Scientist: The target is a bacterial DUF2000 domain-containing protein, with this sequence: MDHDTKIGIIVRDDLQTWQKLNVTAFLVAGIAAAAPETIGEPYEDGSGNTYLFILGQPVYVFAASAEHLQRTRNRALSREVPLAIYTKDMFATSNDKDNRAVVKAVQAEDLDIVGLALRADRKTFDKIVNGLKLHA

The starting minibinder is: SNVYEGMTQEEILKYDDEVVEELANLLEGKGLTDEQAFAFIEKFLKEKGIDEDKLDALEALYEVKMVLRRRARQ

Computed backbone of the complex, before any changes:
Amino acid sequence: MDHDTKIGIIVRDDLQTWQKLNVTAFLVAGIAAAAPETIGEPYEDGSGNTYLFILGQPVYVFAASAEHLQRTRNRALSREVPLAIYTKDMFATSNDKDNRAVVKAVQAEDLDIVGLALRADRKTFDKIVNGLKLHA
Amino acid sequence: SNVYEGMTQEEILKYDDEVVEELANLLEGKGLTDEQAFAFIEKFLKEKGIDEDKLDALEALYEVKMVLRRRARQ
């Protein structure tokens, strides 16, 4: 079933595997919180055990260069598409407050972006992610 | 027309950065409003044959403003 929006996560291609996984996990939370309609229903197994819901629609995961991440951020922001962002400085902090501070301290053009997440209607989404490669 | 013909994605990114720098040079110091700058950029991109699916006037204006803010801080 096709959805009227798409969800994408873009990770920098030079991250270690654990960093890509961690960045993805943190960023998708922002999308789910901002757009609760993307969340599916809870699960039940054949024995009656229940499990938490997860997202109810696909997530496209891309890998990109630093330069391409900068362009993707600009494409999204110029169209007023909400973004979740992860910067390299955030790996060096130990709490959420410090994460916020290290992002605040840097001008947009100087951010060392390692991950982005966005949700948009299909046409807008495809335009923003144009030229990115899905992660292998 | 497709000015990107034969280019890799990396080459397209660099070409578009150069287009943005050229626009920034043309617009620096002109005192244009955002609406005036948008109109200029839209015409410029069309005349240059830029595929708007790759770089449109809205994102180009955003990037030009970012370049000009950076220059003003130097």

Colleague: All structures and binding effects here are computed rather than measured, so they may be mistaken.

Scientist: What does E59D do? The binder's Glu59, in helix 3, forms salt bridges with the target's Arg75 and Arg79.

Colleague: It brings a large predicted loss, and the complex has no reliable placement. Aspartate keeps the charge, so its shorter reach may be the difficulty in this particular sequence. The starting design stays.

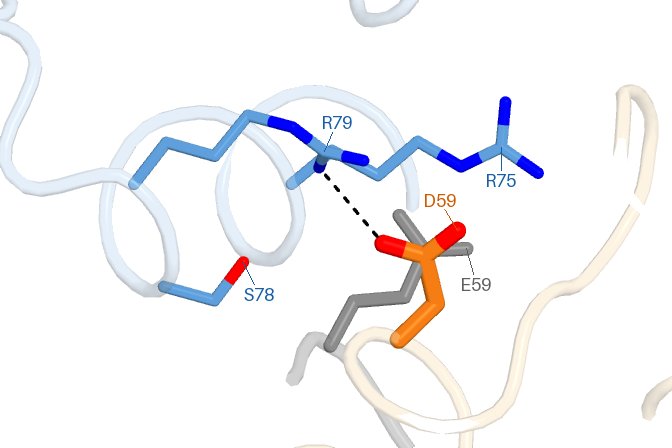
The E59D swap near target Arg75, Ser78 and Arg79, with the old side chain gray, the new one orange and target residues blue. The close-ups each come from a single predicted structure, whose polar contacts are dashed; a bond that most other predictions lack is treated as absent in the text.

Scientist: What about L55F? Leu55 sits in a binder loop, with no steady target contact.

Colleague: That is predicted to boost binding, making this the best design so far. Phe55 only grazes target Arg71. Elsewhere, binder Arg70 gains a salt bridge with target Asp110 and binder Arg73 a hydrogen bond with target Gln107, while binder Glu63 stops packing against Arg71. The ring may help indirectly, by settling the loop.

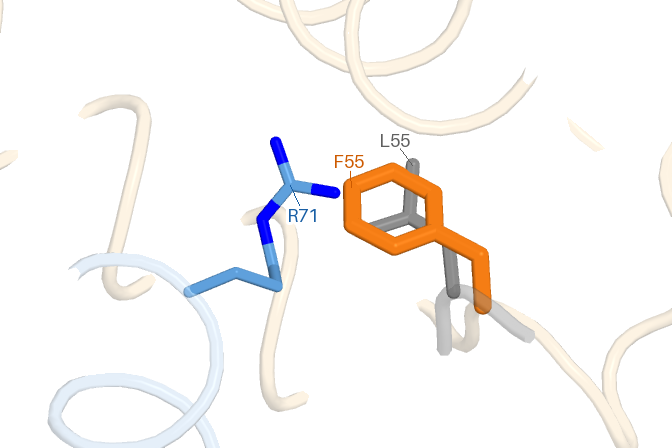
The L55F swap beside target Arg71.

Scientist: With Phe55 carried forward, how does Q9N fare? Gln9, in binder helix 1, rests against target His68 and Gly131.

Colleague: There is a predicted loss. Asn9 still touches Gly131 and hydrogen-bonds to its backbone, but leaves His68, and binder Arg70 loses its salt bridge with target Asp110. The shorter amide probably cannot span both neighbours.

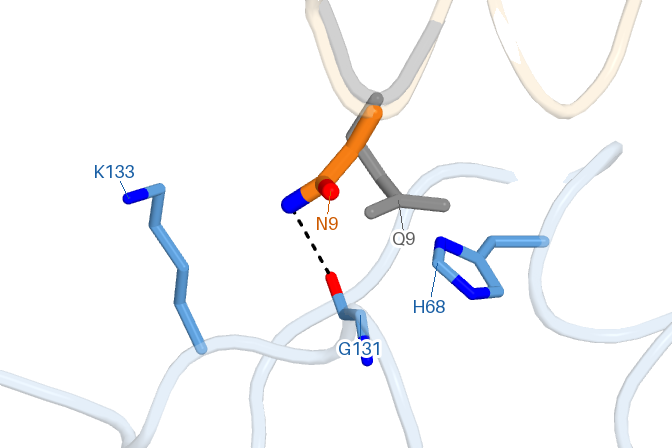
The Q9N swap with target His68, Gly131 and Lys133.

Scientist: And M66Q? Met66, in binder helix 3, lies against target Ala108 and Glu109.

Colleague: The swap is predicted to diminish binding. Gln66 keeps Glu109 and hydrogen-bonds to target Asn74, but gives up Ala108. Methionine's nonpolar surface seems to suit this spot better than an amide does.

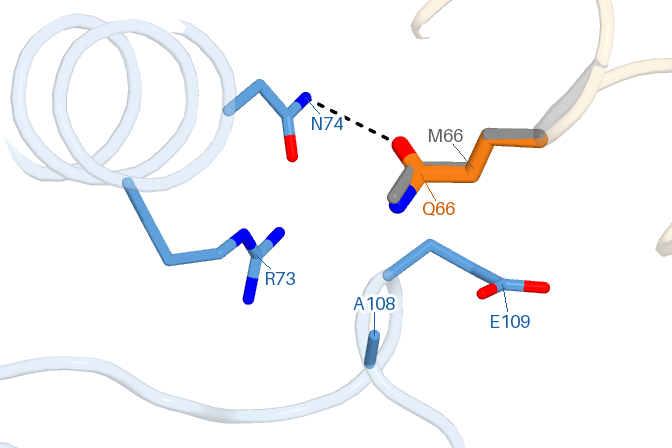
The M66Q swap among target Arg73, Asn74, Ala108 and Glu109.

Scientist: The binder's loop residue Asp56 forms salt bridges with target Arg79 and Lys127. What happens with D56E?

Colleague: The predicted loss is large, and the binder's position becomes uncertain. The charge is unchanged, so the extra methylene may misplace the carboxylate or disturb the loop leading into helix 3.

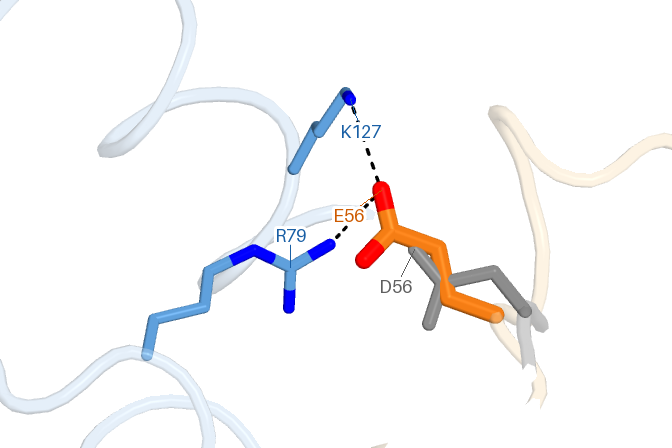
The D56E swap with target Arg79 and Lys127.

Scientist: How about Q9S, at the binder glutamine that touches target His68 and Gly131?

Colleague: Serine gives a predicted loss. It touches only Gly131, and binder Arg73 loses its hydrogen bond to target Gln107. Both shorter residues leave His68, which suggests that glutamine's length matters.

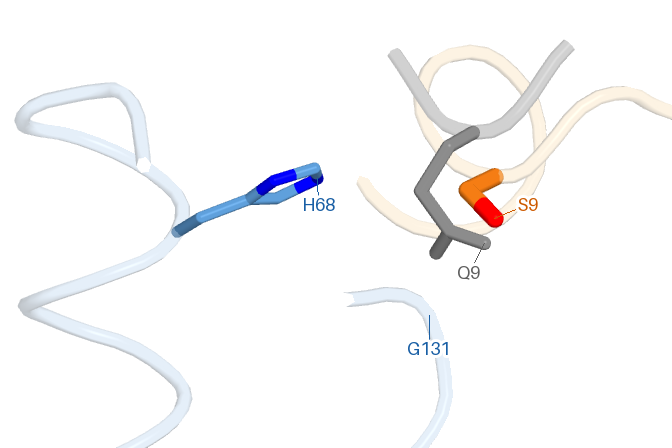
The Q9S swap near target His68 and Gly131.

Scientist: Asp16, in binder helix 1, has a salt bridge with target Arg71. What does D16N do?

Colleague: It is predicted to diminish binding sharply, leaving no dependable model of the complex. Asparagine is nearly the same size but neutral, so the negative charge is probably what counts.

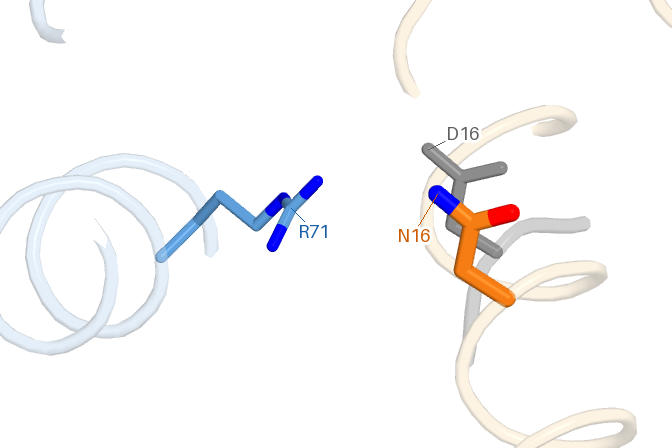
The D16N swap facing target Arg71.

Scientist: What of L58Y? Leu58, in binder helix 3, sits against target Ser78.

Colleague: A large predicted loss follows, with no clear docking arrangement. Tyrosine's long, rigid side chain may not fit where leucine does, though there are no trustworthy contacts to confirm that.

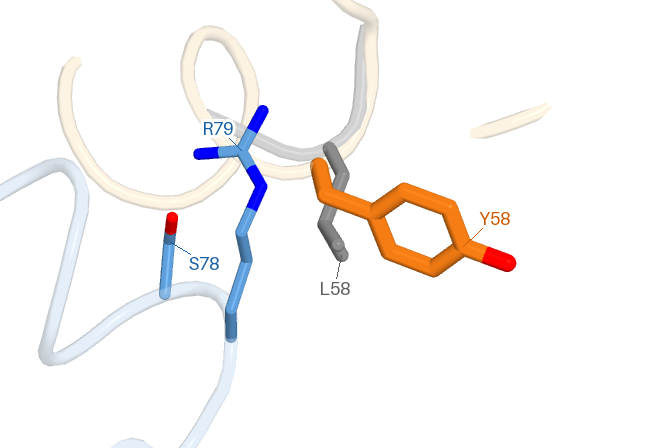
The L58Y swap beside target Ser78 and Arg79.

Scientist: Glu63, in the same binder helix, forms a salt bridge with target Arg71, and both touches and hydrogen-bonds to target Asn74. How does E63M compare?

Colleague: Predicted binding is essentially unchanged, so the best design so far keeps Glu63. Met63 packs against Arg71 and Asn74. Arg71 gains a salt bridge with binder Glu59 and a backbone hydrogen bond involving binder Lys54, but loses its bridge to binder Asp17. The bridge from binder Arg70 to target Asp110 also goes. Packing and rearranged pairings plausibly offset the missing charge.

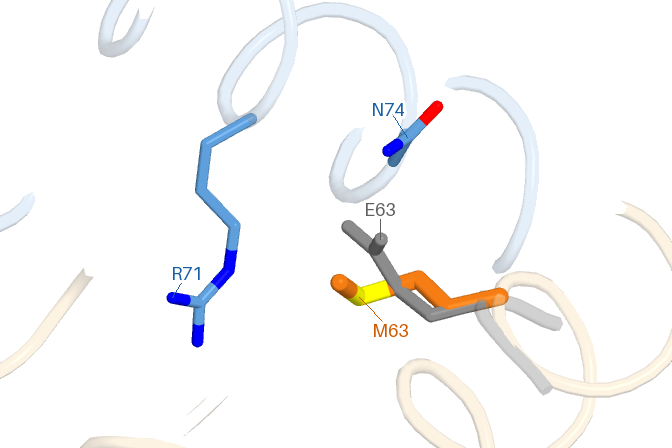
The E63M swap with target Arg71 and Asn74.

Scientist: And L13V? Leu13, in binder helix 1, nestles against target Glu67, His68 and Arg71.

Colleague: Valine is predicted to diminish binding. It keeps Glu67 and His68 but no longer reaches Arg71, and binder Gln9 slips off His68. Leucine probably covers this patch better, and valine is also less at home in a helix.

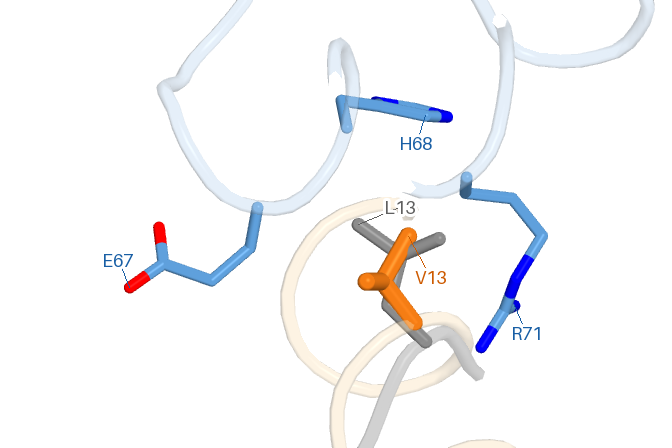
The L13V swap against target Glu67, His68 and Arg71.

Scientist: In the best design so far, binder Glu59 packs against target Arg75 and forms salt bridges with it and Arg79. What does E59Q do?

Colleague: It causes a large predicted loss, and no convincing bound arrangement emerges. Glutamine keeps the length but drops the charge, suggesting that these arginines need an acidic partner.

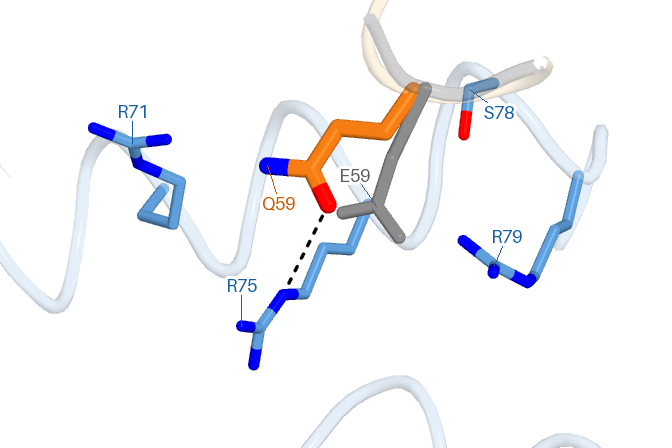
The E59Q swap near target Arg71, Arg75, Ser78 and Arg79.

Scientist: And E59R, replacing that same partner of target Arg75 and Arg79?

Colleague: Here too the predicted loss is large, and the binder cannot be placed reliably. A positive side chain would forfeit the salt bridges and probably repel the target's arginines.

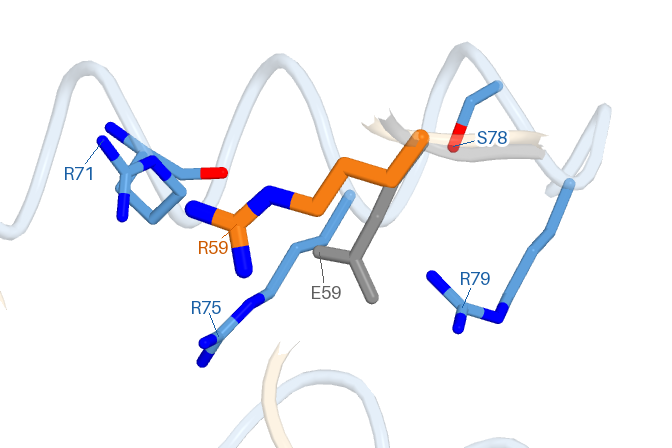
The E59R variant laid onto the earlier design's pose, with target Arg71, Arg75, Ser78 and Arg79.

Scientist: Tyr62, in binder helix 3, lies across target Asn74, Leu77 and Ser78. How does Y62K fare?

Colleague: Lysine is predicted to diminish binding greatly, and the docking is left unresolved. Its thin chain probably cannot replace the ring's broad surface, and it brings positive charge to an arginine-rich face.

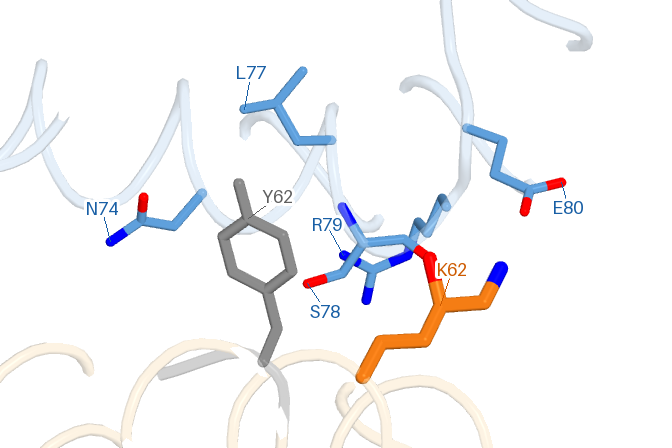
The Y62K swap with target Asn74, Leu77, Ser78, Arg79 and Glu80.

Scientist: What about D17Y? Asp17, in binder helix 1, forms a salt bridge with target Arg71 but sits near the like-charged target Glu67.

Colleague: The result is a predicted loss. Tyr17 makes no lasting target contact. Binder Glu63 also loses its bridge to Arg71, and binder Gln9 leaves target His68. Binder Arg73 trades its hydrogen bond with target Gln107 for a salt bridge with target Asp110. The attraction to Arg71 apparently outweighs any repulsion from Glu67.

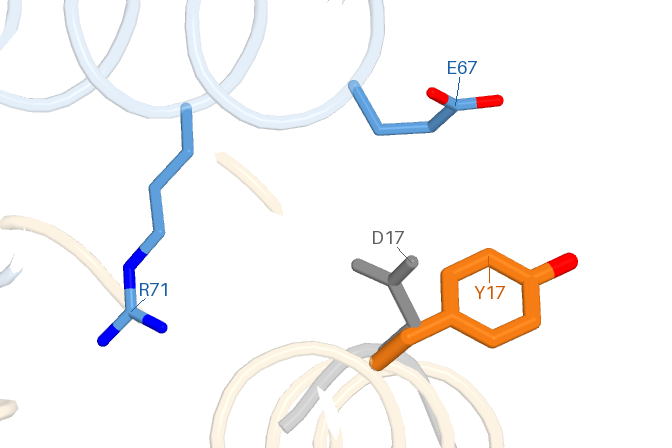
The D17Y swap near target Glu67 and Arg71.

Scientist: What does L13D do, where the binder's leucine meets target Glu67, His68 and Arg71?

Colleague: It produces a large predicted loss, without a credible bound position. Aspartate is short, like valine, and also puts a negative charge near Glu67. Together the swaps suggest that this site needs nonpolar bulk, despite its charged surroundings.

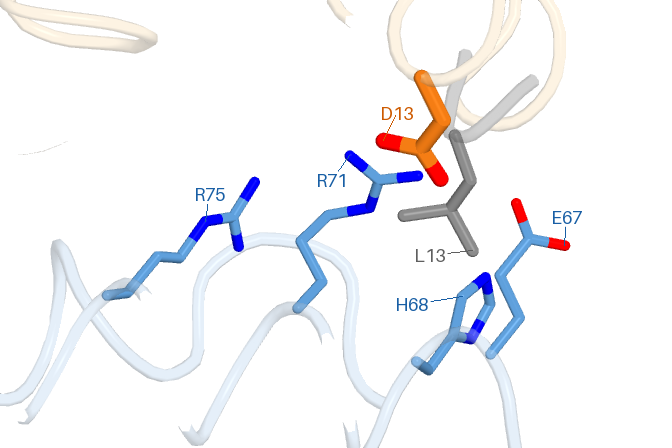
The L13D swap among target Glu67, His68, Arg71 and Arg75.

Scientist: And E59D in the design carrying Phe55? There, binder Glu59 rests on target Arg75 and pairs with both Arg75 and Arg79.

Colleague: This is a predicted gain, and it becomes the best design so far. Asp59 keeps the packing and the salt bridges. Binder Lys54 gains a hydrogen bond to target Asn130 and binder Glu63 packs against target Arg71 again, while binder Arg70 loses its bridge to target Asp110. The same swap gave a large predicted loss with Leu55, so Phe55 may position the binder to suit a shorter acid, although the contacts do not show how.

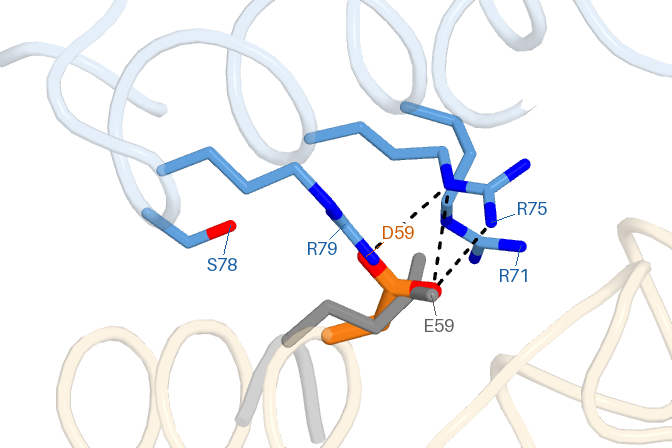
The E59D swap with target Arg71, Arg75, Ser78 and Arg79.

Scientist: Which design is best overall?

Colleague: The one combining L55F and E59D. It shows a large predicted gain over the start, and its interface is modelled with confidence.

Its sequence is: SNVYEGMTQEEILKYDDEVVEELANLLEGKGLTDEQAFAFIEKFLKEKGIDEDKFDALDALYEVKMVLRRRARQ

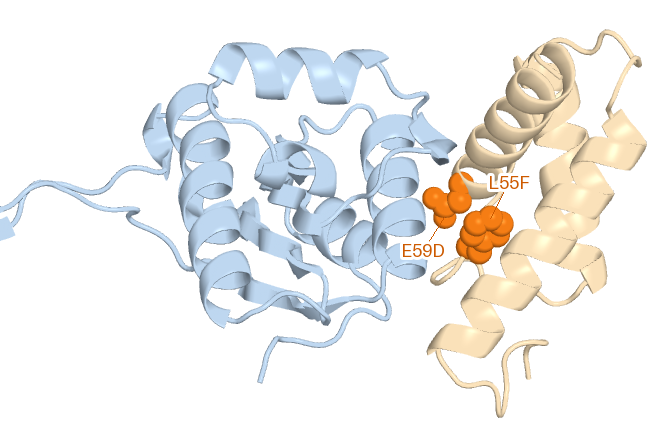
The whole final complex, with the target pale blue, the binder pale orange and the side chains that differ from the start as orange spheres.

Scientist: So what does this target want from a binder?

Colleague: The predictions favor acidic side chains facing its basic residues: binder Asp16 and Asp17 at target Arg71, binder Asp56 at target Arg79 and Lys127, and binder Asp59 at target Arg75 and Arg79. Length matters too. Binder position 56 prefers aspartate to glutamate, while position 59 does so only alongside the loop's Phe55.

Around those charges, they favor well-fitted packing: binder Leu13 on target Glu67, His68 and Arg71, binder Leu58 on target Ser78, binder Tyr62 across target Asn74, Leu77 and Ser78, and binder Met66 by target Ala108. Binder Gln9 supplies the reach to touch target His68 and Gly131, and binder position 63 accepts glutamate or methionine.

In the binder, the predictions argue against removing the charge at 16, 17 or 59, shortening 9 or 13, introducing a charge at 13 or 62, enlarging 58 to tyrosine, or trading the nonpolar surface at 66 for a hydrogen bond.